Q: Which surface of methane monooxygenase regulatory protein B, from Methylosinus trichosporium, does this 75-residue minibinder cover?

Target: SSAHNAYNAGIMQKTGKAFADEFFAEENQVVHESNAVVLVLMKSDEIDAIIEDIVLKGGKAKNPSIVVEDKAGFWWIKADGAIEIDAAEAGELLGKPFSVYDLLINVSSTVGRAYTLGTKFTITSELMGLDRALTDI

Starting binder: MSIREIVFAMGDELREYAPDVELEYDYDEETDIATVIFRVAGREFEMHMNLRLPGNPEALRELYRKVLSAIRRAQ

Co-folded model of the target and the binder:
Amino acid sequence: SSAHNAYNAGIMQKTGKAFADEFFAEENQVVHESNAVVLVLMKSDEIDAIIEDIVLKGGKAKNPSIVVEDKAGFWWIKADGAIEIDAAEAGELLGKPFSVYDLLINVSSTVGRAYTLGTKFTITSELMGLDRALTDI
Amino acid sequence: MSIREIVFAMGDELREYAPDVELEYDYDEETDIATVIFRVAGREFEMHMNLRLPGNPEALRELYRKVLSAIRRAQ
Repeated sequence: SSAHNAYNAGIMQKTGKAFADEFFAEENQVVHESNAVVLVLMKSDEIDAIIEDIVLKGGKAKNPSIVVEDKAGFWWIKADGAIEIDAAEAGELLGKPFSVYDLLINVSSTVGRAYTLGTKFTITSELMGLDRALTDI
Repeated sequence: MSIREIVFAMGDELREYAPDVELEYDYDEETDIATVIFRVAGREFEMHMNLRLPGNPEALRELYRKVLSAIRRAQ
């Protein structure tokens, strides 16, 4: 049918216990700031280059809270406030055309309000209970 | 268990702490992107999932923890 199972397969690799029991068991381990945003990107040669040169250099200089973790086939990017990736900058880095769509097809998940404006993709913390403007993903 | 069922279970669990938690789940068949919005304590907590790609359970846990933290701060 219309449902795709690839996302769920990554989730359900753990077995033997009720998923809910394991999933919720970690709620007491760490207090996370409410402003943190998360971007999960699939690894590829292009994405690896973007992580190293754009996210960890340019992005971290602009937002020092950025942390990038290598998580078995994908990059986990976490930051306070916002994460921004400019596809035009990625195109210059890669030496070829690179649109925001080329980035988005590699985005597995976002935690935060995600939007695009021109060539830029942004994930920002959701602090405005009255503002419901969202961009397409 | 489908991803939709997991998200609704998150909502059920969160409502044990705050019965007024609202959950919106939307699946776009053209893009295969699912969008989750939790609303509680005057705030929105949003997540997008590309169902064509493998998921990471920590992203769902991050969303859960954010909503729970907001509930606890409001109480």

A: It covers an exposed strand edge, the adjoining sheet face and an aromatic helical patch. The binder's third strand pairs with target S108, T110 and G112, its second helix lies across the sheet, and both helices reach target F23 and F24. All structures and outcomes here are computed, not measured. Swaps go into the template, the best binder so far, and residues are the binder's unless marked as the target's.

Q: Real talk, is H48F+G55Y+S69Y bad news for binding?

A: Yes, predicted binding suffers. Y55 trades glycine's backbone pairing with target Y7 for packing there, Y69 reaches target V31, H32 and S34, and F48 stays strand-paired. The pose shifts, perhaps because the loop needs glycine's flexibility.

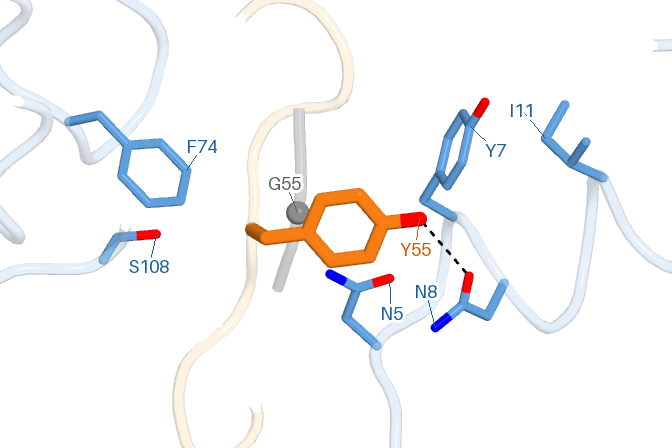
G55Y near target N5, Y7 and N8, with the old side chain gray, the new orange and target residues blue. The close-ups each come from a single predicted structure, whose polar contacts are dashed; the description keeps to bonds found in a majority of the models.

Q: Is E13V+Y27L an upgrade over the template?

A: No, it's a predicted sideways move. Position 13 leaves target F24 for target Q13 and G16 as the binder shifts. Position 27 has little contact to lose.

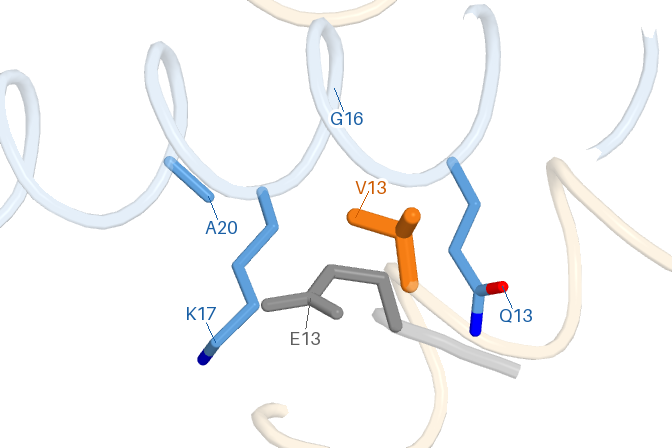
E13V near target Q13 and G16, with the old binder laid onto the new pose.

Q: What consequence does E46H+M49Y have for binding?

A: Essentially none is predicted. H46 still pairs with target G112 through its backbone, which needs no particular side chain. Position 49 exchanges target Y7 for target H4 and S109.

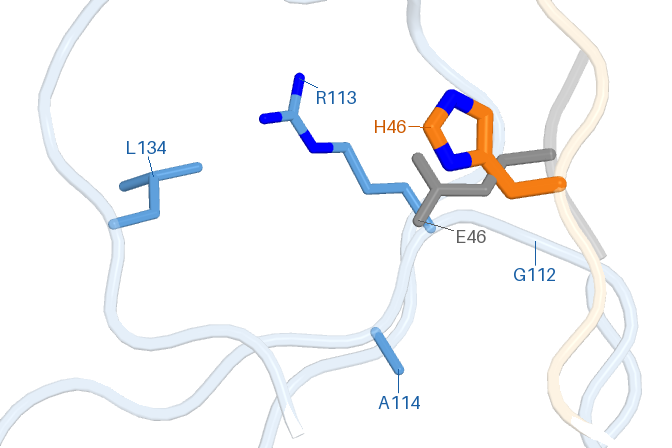
E46H beside target G112 and R113.

Q: Is P54M+R61A+R65Y bad news?

A: No, the prediction is neutral. M54 loses proline's packing against target M42, while A61 and Y65 meet the target helix, Y65 hydrogen-bonding to target D21. Gains and losses may cancel.

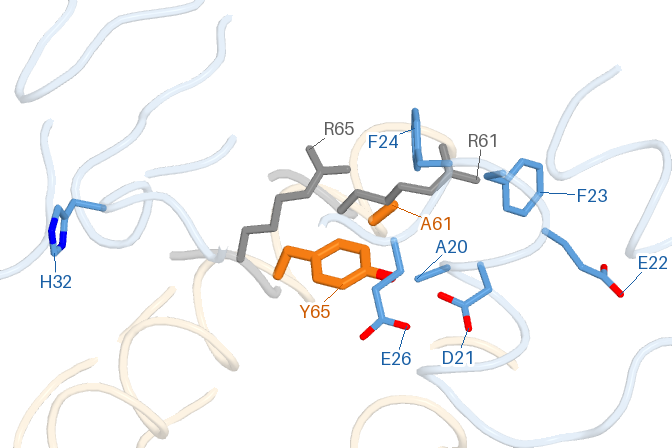
R65Y and R61A near target A20, D21 and F24.

Q: Is M1F+E29Y an upgrade?

A: Yes, a slight predicted upgrade, and this mutant becomes the template. Position 1 gives up a backbone hydrogen bond to target N8 and settles against target M12 and F19, suitably greasy neighbors for a ring. Y29 makes no lasting contact, but the pose shifts and neither swap is tested alone.

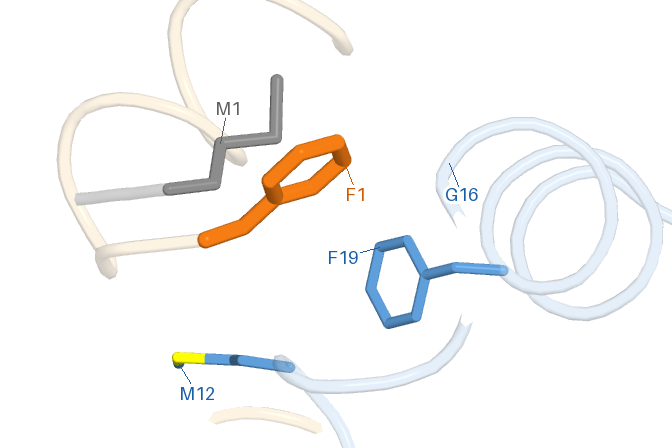
M1F beside target M12 and F19.

Q: What does Y64F+K66V do to binding?

A: Predicted binding weakens. F64 adds contact with target F23, but valine cannot keep lysine's salt bridge to target E126 or its hydrogen bond to target A36. Those losses may contribute on this template.

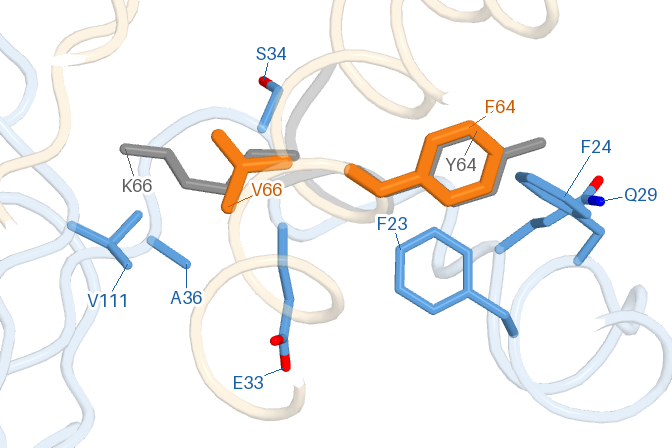
K66V and Y64F near target F23, F24, S34 and A36.

Q: Is Y17R+Y64F bad news?

A: Yes, modelled binding suffers. R17 gains target F24, while position 64 leaves it for target F19 and F23. The shifted pose breaks E44's salt bridge with target R113, a possible cost far from either swap.

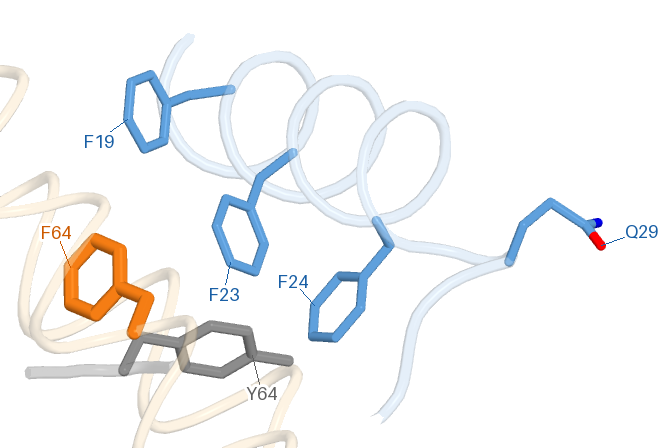
Y64F among target F19, F23 and F24.

Q: Does F1V+E46Q+N50F+L53Y improve on the template?

A: No, it's a large predicted downgrade. V1 loses target M12 and F19, and Q46 loses a backbone hydrogen bond to target E126. F50 and Y53 add packing around target V107, yet P54 comes away from target M42 and S108. The new rings may displace that loop, though blame cannot be pinned on any one swap.

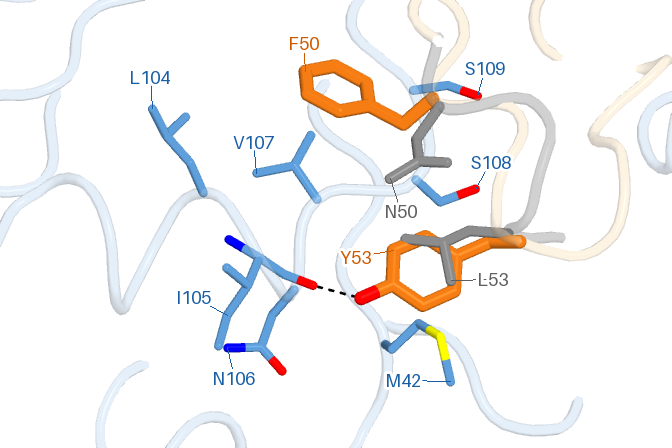
L53Y and N50F near target M42, V107 and S108.

Q: What consequence does H48T+M49A+P57E have?

A: Predicted binding strengthens, making this mutant the template. T48 keeps its backbone pairing with target T110 and adds a side-chain hydrogen bond there. A49 largely lets go of target S109, and position 57 moves from target N8 and I11 to target F23. Threonine suits strands and offers a short-reach hydroxyl, so it plausibly helps, but the credit is shared.

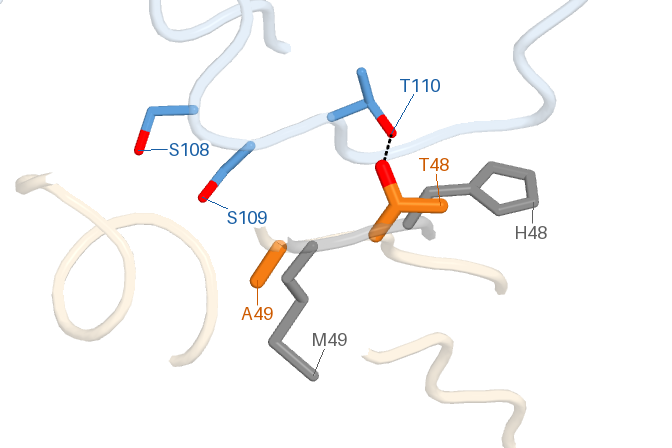
H48T and M49A opposite target S108, S109 and T110.

Q: Real talk, does E13R+Y29P+Y64F hurt?

A: No, it's neutral in the prediction. E13 attracts target K17 but sits near the like charge of target D21; arginine simply reverses that arrangement. F64 trades a hydrogen bond to target N28 for packing against target F19 and F23, and P29 stays off the interface.

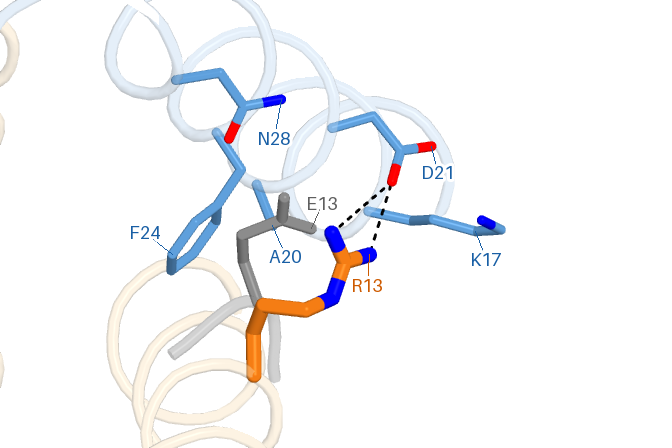
E13R near target K17, D21 and F24.

Q: Is A9Y+T48Q an upgrade?

A: No, it's a predicted downgrade. Y9 adds contact with target A20, but Q48 lacks threonine's side-chain bond to target T110. Glutamine may be too long for it, although the bulk at position 9 could also matter.

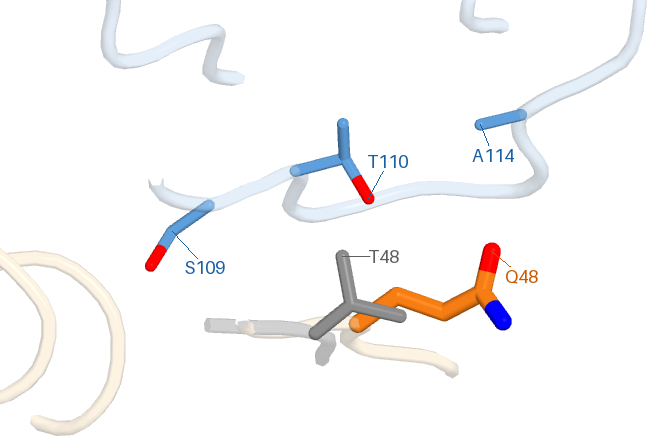
T48Q opposite target T110.

Q: How does L53D+A59W+E62I affect binding?

A: It is expected to weaken. W59 spreads across the sheet, but I62 loses the salt bridge to target K78 and most of its packing. D53 abandons target M42 for hydrogen bonds to target S108 and S109. The added contacts apparently don't cover those losses.

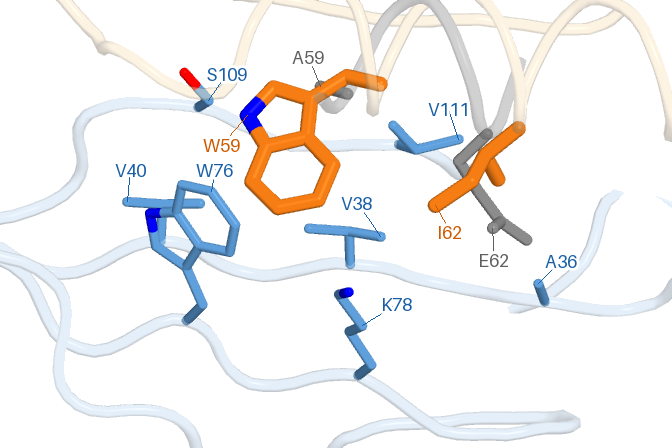
A59W and E62I near target V38, W76 and K78.

Q: Is R43K+R61M bad news?

A: No, predicted binding holds. K43 drops a salt bridge to target E126, and position 61 slides from target F23, F24 and E27 to target F19 and E22. Neither arginine seems essential here.

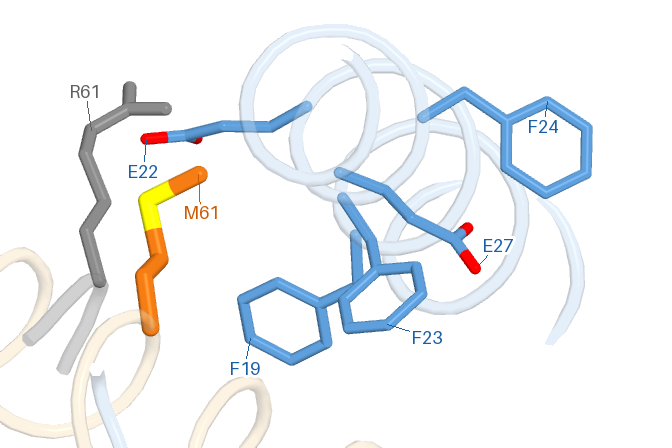
R61M near target F19 and E22.

Q: Is F1M+E13R+L53F a step up?

A: No, a sideways step in the model. M1 loses target F19, R13 forms a salt bridge with target E27, and F53 keeps leucine's contacts while adding target V107. A larger hydrophobe appears tolerable there.

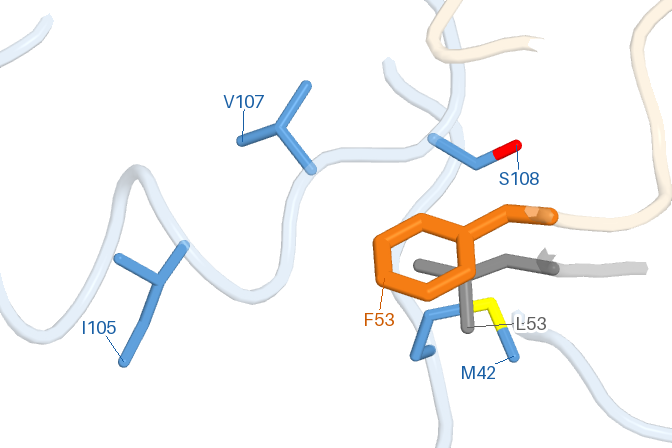
L53F beside target M42, V107 and S108.

Q: What consequence does S2D+E13R+Y64F+K66V have?

A: Predicted binding becomes slightly stronger, and this mutant is the new template. R13 bridges to target D21 and lies against target F24, F64 meets target F19 and F23, and V66 trades polar bonds for packing at target S34 and A36. D2 has no stable contact. As the pose shifts, M10 also gains target F19, A20 and F23. Y64F+K66V scores worse on an earlier template, so its value seems to depend on the surrounding sequence.

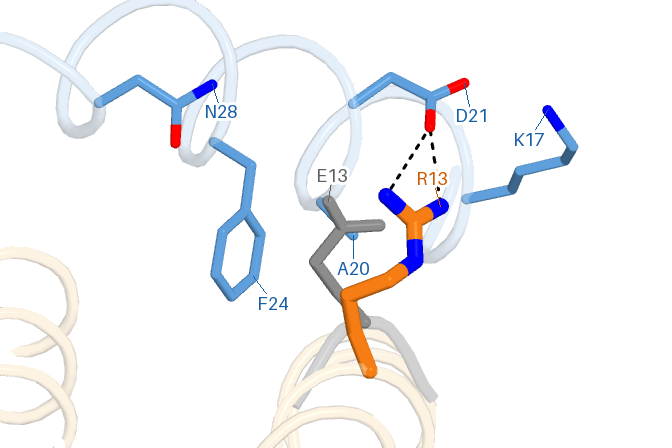
E13R beside target D21 and F24.

Q: Is L63I+F64L+S69R+R73D bad news?

A: No, the computed outcome is neutral. I63 keeps target V111 and L64 keeps target F19 and F23, suggesting that similar hydrophobes suffice. R69 loses a hydrogen bond to target S34 but touches target E33, and D73 stays peripheral.

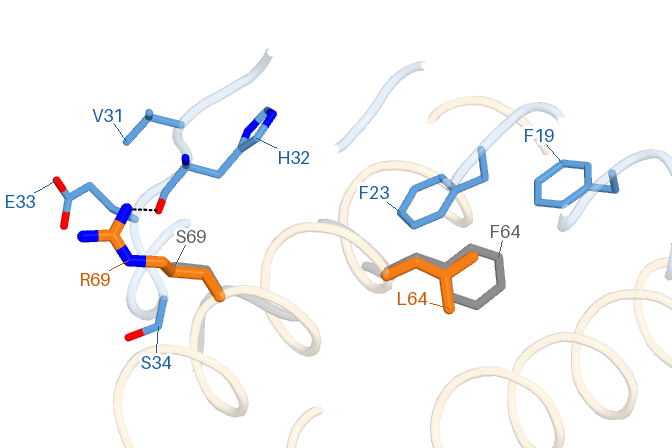
S69R and F64L near target F19, F23 and H32.

Q: Is F45Y+T48N+F64Y+V66Q an upgrade?

A: No, it's predicted to be level. N48, short and polar like threonine, preserves the hydrogen bond to target T110. Y64 moves from target F19 toward target F24, Q66 bonds to the backbone of target A36, and Y45 makes no steady contact.

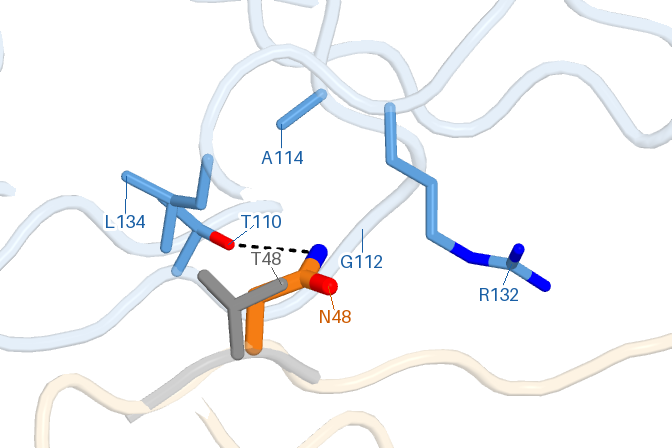
T48N near target T110 and L134.

Q: What does F1S+G42I+E62I+L63I do to binding?

A: Modelled binding weakens. S1 gains target T15, I42 reaches target R132 and D136, and I63 keeps target V111. I62 still packs but loses the salt bridge to target K78, and E44 loses its own to target R113. Both mutants carrying E62I fare worse, which implicates the glutamate without isolating it.

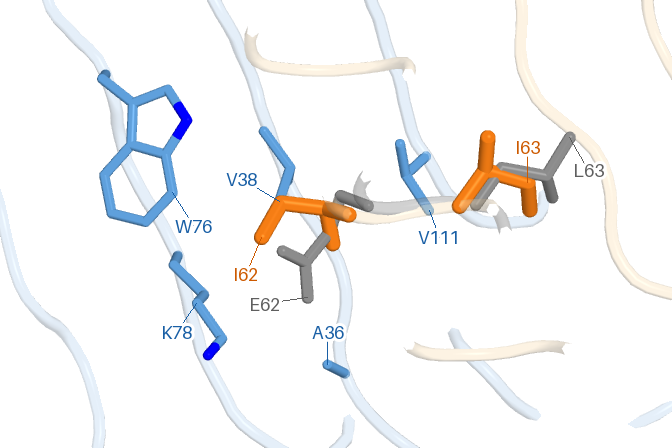
E62I and L63I near target W76, K78 and V111.

Q: Real talk, is G42D+E46T bad news?

A: No, predicted binding is about the same. D42 sits clear of the target. T46 gives up a salt bridge to target R113 but stays paired with target G112, so the backbone may be what counts.

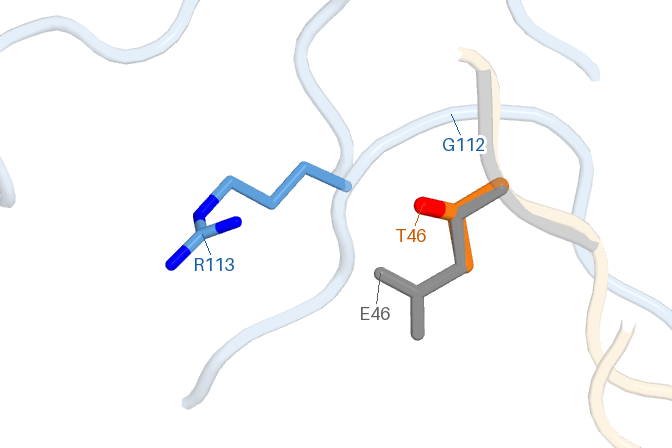
E46T beside target G112 and R113.

Q: Which design comes out best overall?

A: The one carrying M1F+S2D+E13R+E29Y+H48T+M49A+P57E+Y64F+K66V. It is predicted to be far better than the start, with a confidently modelled interface.

Final binder: FDIREIVFAMGDRLREYAPDVELEYDYDYETDIATVIFRVAGREFEMTANLRLPGNEEALRELFRVVLSAIRRAQ

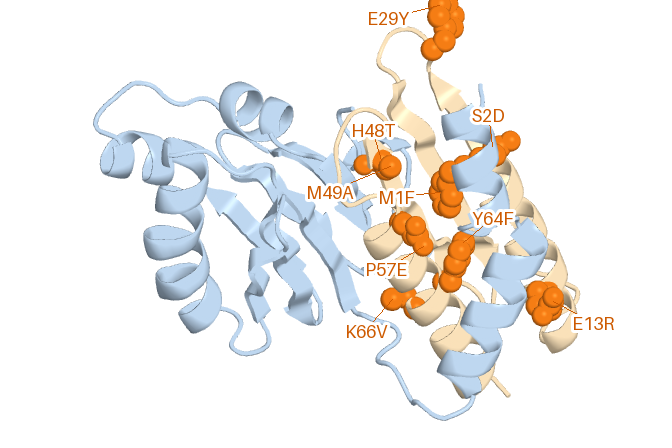
The final complex, with the target pale blue, the binder pale orange and side chains that differ from the start as orange spheres.

Q: So what does this target want from a binder?

A: The predictions favor a strand whose positions 46, 48 and 50 pair with target G112, T110 and S108, with a short hydrogen-bonding side chain at 48. They favor hydrophobes at 6, 10 and 64 against the target's helical phenylalanines, at 53 and 54 against target M42, and at 63 against target V111. Complementary charges border these patches: E58 and E62 meet target K71 and K78, while R13, R61 and R65 face the target helix's acidic residues.

They disfavor mutants that remove E62's charge, put glutamine or phenylalanine at 48, replace G55 with tyrosine, or place rings at both 50 and 53. Every swap comes with companions, so these preferences remain inferences.